Side-chain changes in a nanobody against a SnoaL-like protein

A phenylalanine on one helix of the target, a SnoaL-like domain-containing protein, meets two aromatic side chains of the starting nanobody. Around it lie aspartates, arginines and the target's N-terminal loop. All structures and outcomes here come from computation, and none was measured.

Target: MSPFDGVSPEQFIADFMTSFTDEIVRGEEDPGPIVDRYYTPDMIQIADGVRIDRDKLIAHIRPVRKNLTHYRLEVHEALASGNRIAARFTLHGQMRKKAVATEVHFFGELAADGRMSRAHQLTRALPTGQGGQGGQPAPGKEEA

Starting nanobody: EVQLVESGGGLVQAGGSLRLSCVASGITVKYSALAWYRQPPGNERDWVATIRGRYTFYADSVKGRFTVSRDNAKNTLYLQMNSLEPEDTATYYCWDYSSKIWGQGTLVTVSS

Residues are numbered sequentially along each chain, not by an antibody scheme. The phenylalanine is target Phe12, and its partners are Tyr55 and Phe57 of CDR2. Substitutions always refer to the nanobody, and each variant is made from and compared with the best design so far, initially the starting sequence.

Ala33Gly/Arg52Glu is predicted to impair binding. Ala33 in CDR1 rests against target Arg37, while Arg52 in CDR2 lies against target Phe16 and hydrogen-bonds to the target backbone at Arg37 and Gly114. Glutamate cannot donate such bonds and glycine removes a methyl group, so either could be responsible. The variant has no reliable modelled placement, leaving its new contacts unknown.

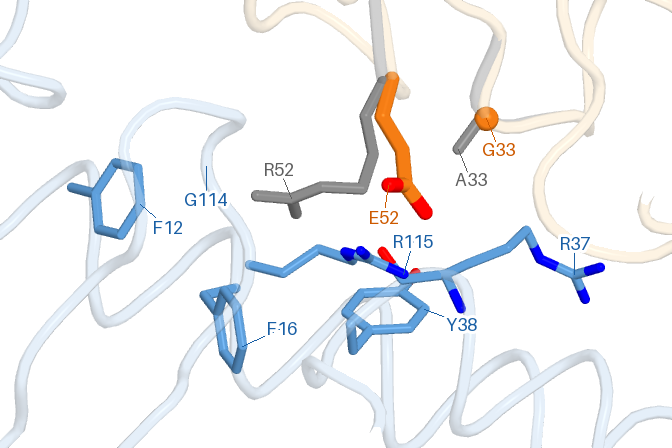
Ala33Gly/Arg52Glu overlaid on the earlier pose near target Phe16, Arg37 and Gly114, with old side chains gray, new ones orange and target residues blue. Dashes in these pictures mark polar contacts in a single prediction; the description keeps to bonds found in a majority of the models.

With Lys100Ala, predicted affinity decreases. In the starting design, this CDR3 lysine sits near the like charge of the target's Arg54, so removing it might seem helpful. The variant nevertheless fails to dock convincingly, which the starting contacts do not explain.

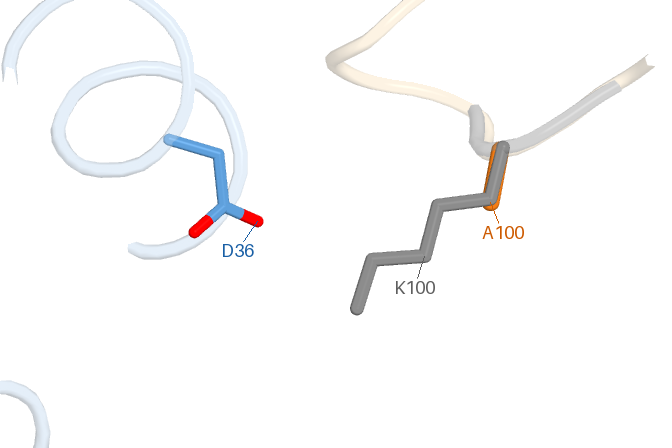
Lys100Ala overlaid on the earlier pose, with target Asp36.

Arg54Lys/Ser98Phe is less likely to bind, by the model. The nanobody's Arg54, in CDR2, forms a salt bridge with target Asp15, and Ser98 in CDR3 touches target Pro33. Lysine keeps the charge but has a different reach and hydrogen-bonding geometry, while phenylalanine is much bulkier than serine. No dependable complex emerges, and the two effects cannot be separated.

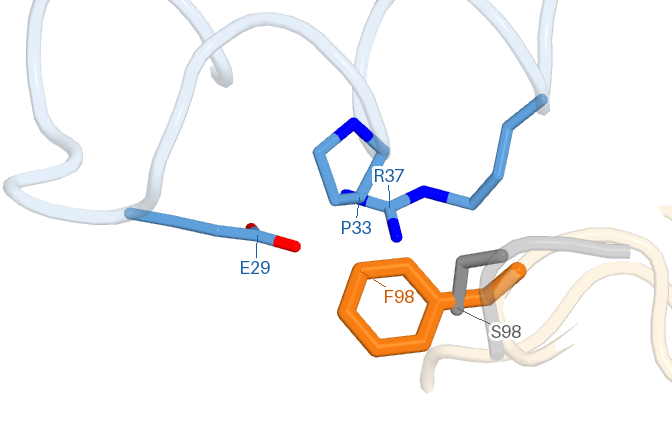
Ser98Phe with target Glu29, Pro33 and Arg37.

Arg54Leu/Phe57Val is expected to reduce affinity, and its position on the target is uncertain. Leucine cannot form the salt bridge to target Asp15. Valine is probably too short to replace the Phe57 ring, which sits among target Pro3, Phe12, Asp113 and Gly114. Either loss could account for the result.

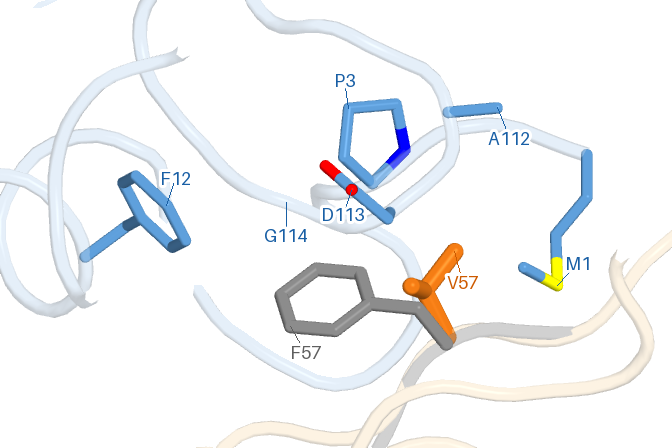
Phe57Val overlaid on the earlier pose among target Pro3, Phe12, Asp113 and Gly114.

Phe57Tyr reduces predicted binding. It adds only a hydroxyl to the ring that contacts target Pro3 and Phe12, yet the model no longer places the nanobody with confidence. This suggests a close-fitting patch with little room, or no suitable partner, for a polar tip.

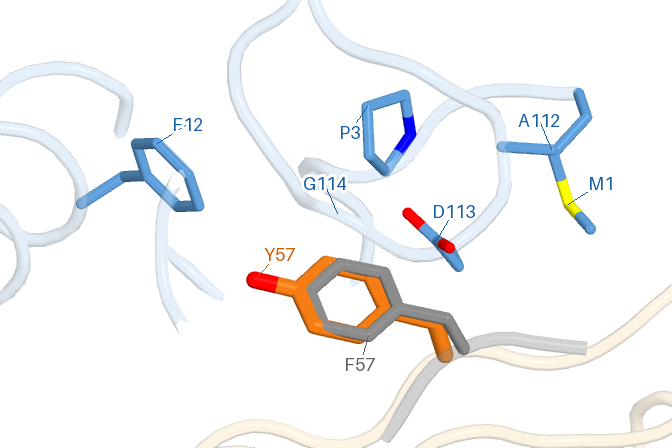
Phe57Tyr among target Pro3, Phe12, Asp113 and Gly114.

Ala33Lys is predicted to impair binding and yields no trustworthy complex. A long, positively charged side chain replaces the methyl group beside target Arg37. Crowding and charge repulsion are both plausible causes.

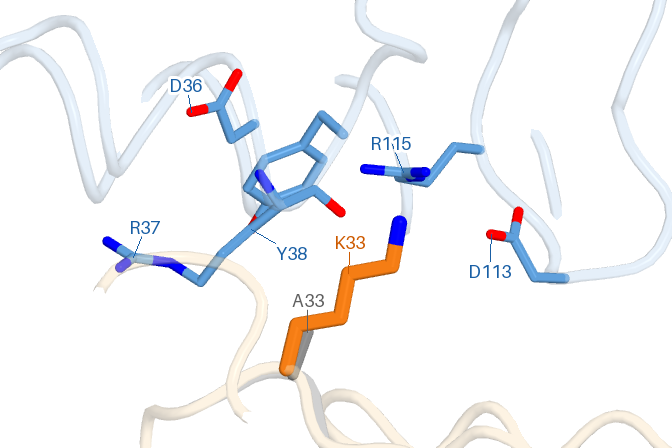
Ala33Lys overlaid on the earlier pose near target Asp36, Arg37 and Tyr38.

For Tyr31Phe/Phe57Arg, predicted affinity falls. Tyr31 in CDR1 only grazes target Arg37, whereas Phe57 is closely engaged. Placing a charge against target Pro3 and Phe12 seems the likelier cause, despite the nearby target Asp113, but the substitutions are not separated and the docking is unreliable.

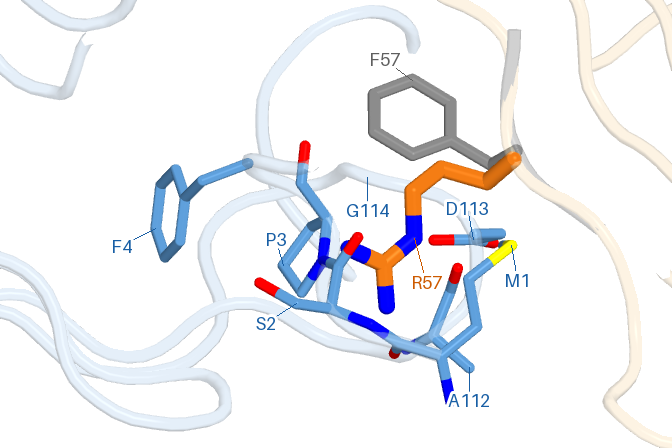
Phe57Arg overlaid on the earlier pose near target Pro3, Ala112, Asp113 and Gly114.

Ser32Pro/Ser98Leu is less likely to bind, by the model, and has no well-defined placement. Ser32 makes only marginal contact with target Arg37, but proline could distort the CDR1 backbone. Leucine, like phenylalanine before it, may be too large beside target Pro33. The starting sequence remains the best design so far.

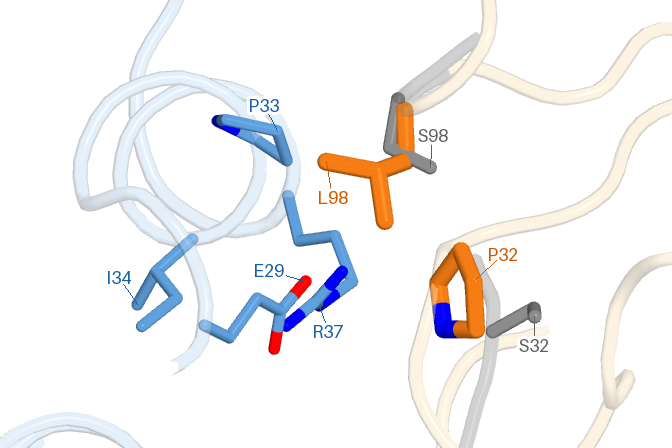
Ser32Pro/Ser98Leu overlaid on the earlier pose near target Pro33, Ile34 and Arg37.

Tyr97Val is predicted to improve binding by a large margin. Tyr97 in CDR3 hydrogen-bonds to target Asp113 and lies against it and target Arg115. Valine gives up the Asp113 contacts, keeps Arg115 and gains target Asp36. In this variant, nanobody Lys100 also forms a salt bridge with Asp36, and Ser98 hydrogen-bonds to target Arg37 and the Pro33 backbone. The smaller side chain may let CDR3 settle against this helix, outweighing the lost hydrogen bond. Val97 is carried forward.

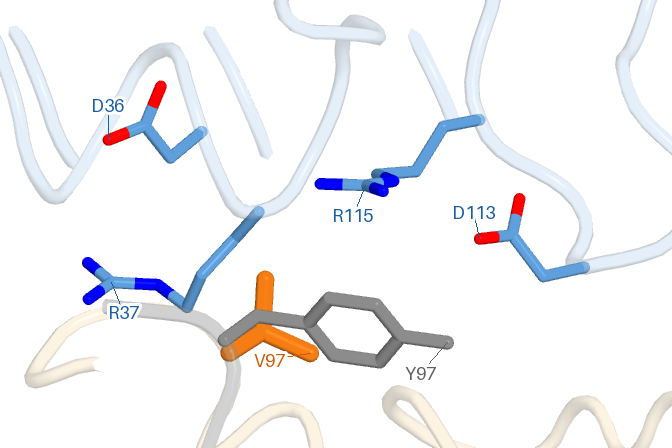
Tyr97Val with target Asp36, Arg37, Asp113 and Arg115.

Tyr55Gln/Lys100Gln is expected to enhance affinity. Tyr55 contacts target Val7, Phe12 and Asp15 and hydrogen-bonds to Asp15. Glutamine loses Val7, stays against the other two and bonds to the Phe12 backbone instead. Gln100 has no persistent target contact, so both the salt bridge to target Asp36 and the like-charge approach to target Arg54 disappear.

Elsewhere, nanobody Arg52 gains contact with target Arg37, and framework Lys63 forms a salt bridge with target Asp5 and a hydrogen bond to the backbone of target Ser2. Relief of repulsion may contribute, although alanine at position 100 was unfavorable in the starting design, and neither substitution can be credited alone. Both are carried forward.

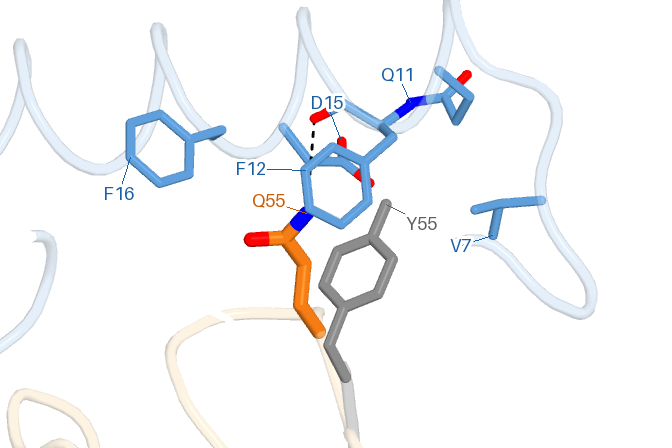
Tyr55Gln with target Val7, Phe12 and Asp15.

With Gln55Tyr/Ser98Gly, predicted affinity increases. The restored tyrosine regains target Val7 and the hydrogen bond to target Asp15. Gly98 only brushes target Pro33 and Arg37, giving up the serine's hydrogen bonds. The contacts that nanobody Arg52 and Lys63 had just gained are lost, and Lys63 now touches target Met1. The ring's broader packing or a more flexible CDR3 could explain the gain. This variant, which retains Val97 and Gln100, becomes the best design so far.

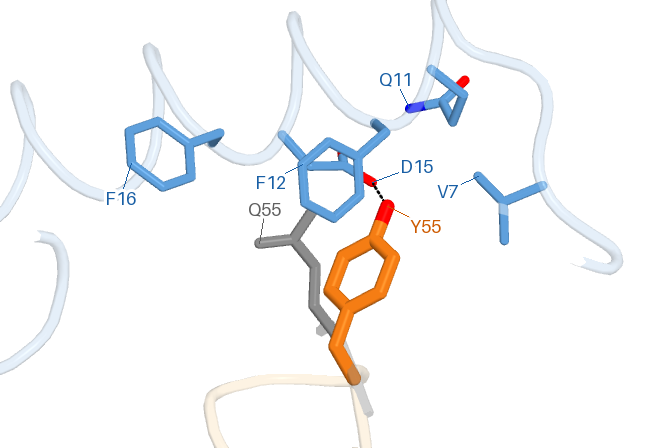
Gln55Tyr with target Val7, Phe12 and Asp15.

Ser32Ala/Tyr55His leaves predicted binding essentially unchanged. Histidine reproduces the tyrosine's contacts with target Val7, Phe12 and Asp15, including the hydrogen bond, while alanine loses only a glancing contact with target Arg37. A different ring that can donate a hydrogen bond therefore appears acceptable at position 55. Neither substitution is kept.

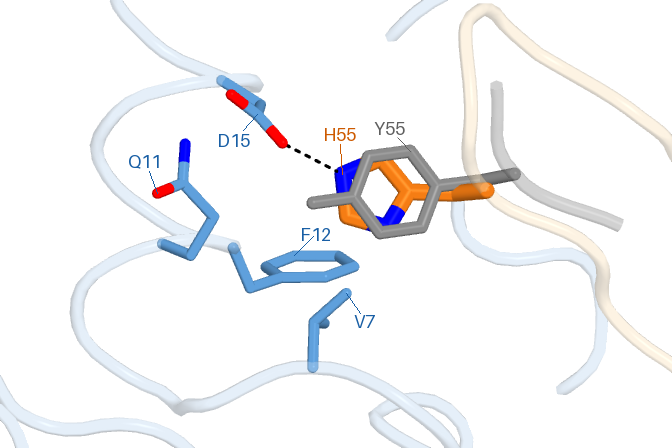
Tyr55His with target Val7, Gln11, Phe12 and Asp15.

Thr50Ile/Phe57Met is predicted to impair binding severely, and no credible complex is obtained. Thr50 in CDR2 is only lightly in contact with target Asp113, where isoleucine would add nonpolar bulk beside a charge. Methionine is hydrophobic but lacks the flat ring that fits against target Pro3 and Phe12. Either change may be responsible.

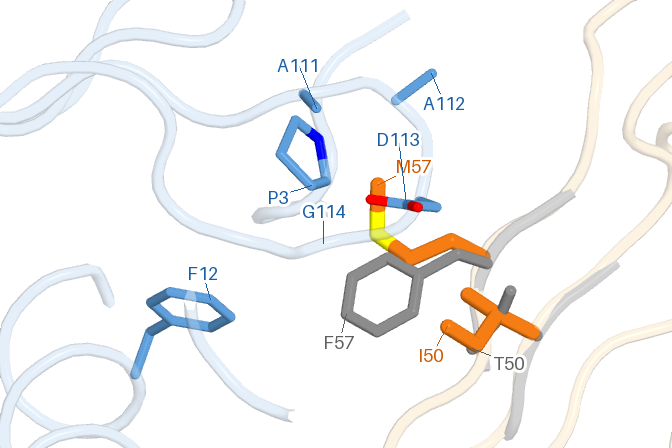
Thr50Ile/Phe57Met overlaid on the earlier pose near target Pro3, Phe12 and Asp113.

Arg54Tyr sharply reduces predicted binding and leaves the nanobody without a reliable placement. Tyrosine cannot replace the arginine's salt bridge to target Asp15. Because this substitution is made alone, it gives direct support to the importance of the arginine, which the paired lysine and leucine variants only suggested.

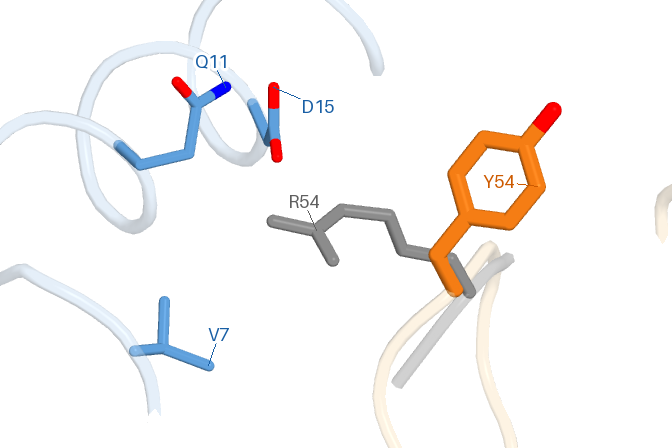
Arg54Tyr with target Val7, Gln11 and Asp15.

Tyr55Pro/Phe57Trp is far less likely to bind, by the model, and its docking is unresolved. Proline cannot supply the hydrogen bond to target Asp15 and may reshape CDR2, while tryptophan may overfill the space between target Pro3, Phe12 and Gly114. Both disturb the contacts around Phe12, so their individual costs are unknown.

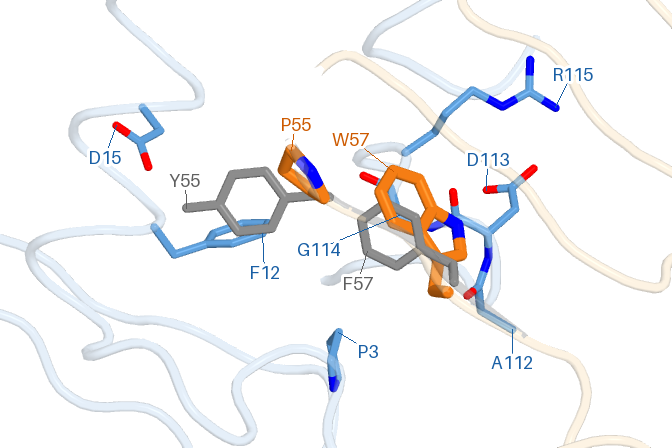
Tyr55Pro/Phe57Trp overlaid on the earlier pose near target Pro3, Phe12, Asp15 and Gly114.

The best design overall carries Tyr97Val/Ser98Gly/Lys100Gln relative to the start, all in CDR3. Its predicted binding is much improved, and its interface is modelled with confidence.

Final nanobody: EVQLVESGGGLVQAGGSLRLSCVASGITVKYSALAWYRQPPGNERDWVATIRGRYTFYADSVKGRFTVSRDNAKNTLYLQMNSLEPEDTATYYCWDVGSQIWGQGTLVTVSS

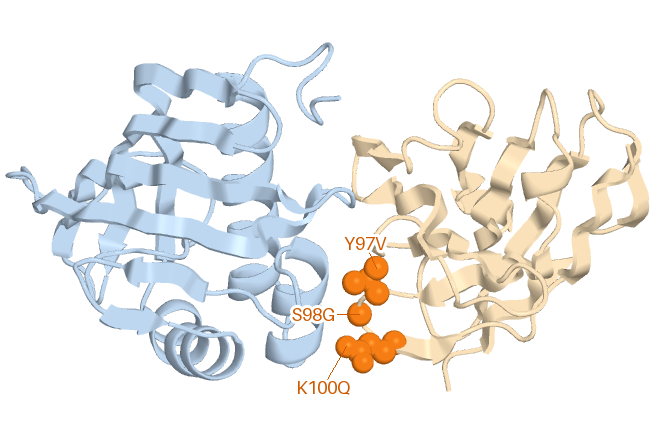
The final complex, with the target pale blue, the nanobody pale orange and the side chains that differ from the start as orange spheres.

For this target, the predictions favor an intact CDR2 core. Phe57 fits among target Pro3, Phe12, Asp113 and Gly114, and Arg54 supplies the salt bridge to target Asp15. Every variant replacing either fares worse, although only the tyrosine substitutions were tested alone. Arg52 bonds to the target backbone and, in the final design, lies against target Phe16 and Tyr38. Position 55 suits a side chain that both packs on target Phe12 and donates a hydrogen bond: tyrosine, histidine or, in one paired variant, glutamine. Framework Trp47, never varied, covers target Ala112 and Asp113.

Toward the helix bearing target Pro33, Asp36 and Arg37, the predictions favor small side chains. Val97, which rests on Asp36 and Arg37 in the final design, gives the clearest predicted gain, and Ala33 is retained beside Arg37. Gly98 and neutral Gln100 are favored only as parts of paired changes. The predictions argue against lysine at 33, a hydroxyl on the ring at 57 and loss of arginine at 54. With less certainty, they also disfavor bulk at 98, an acid at 52 and proline at 32 or 55.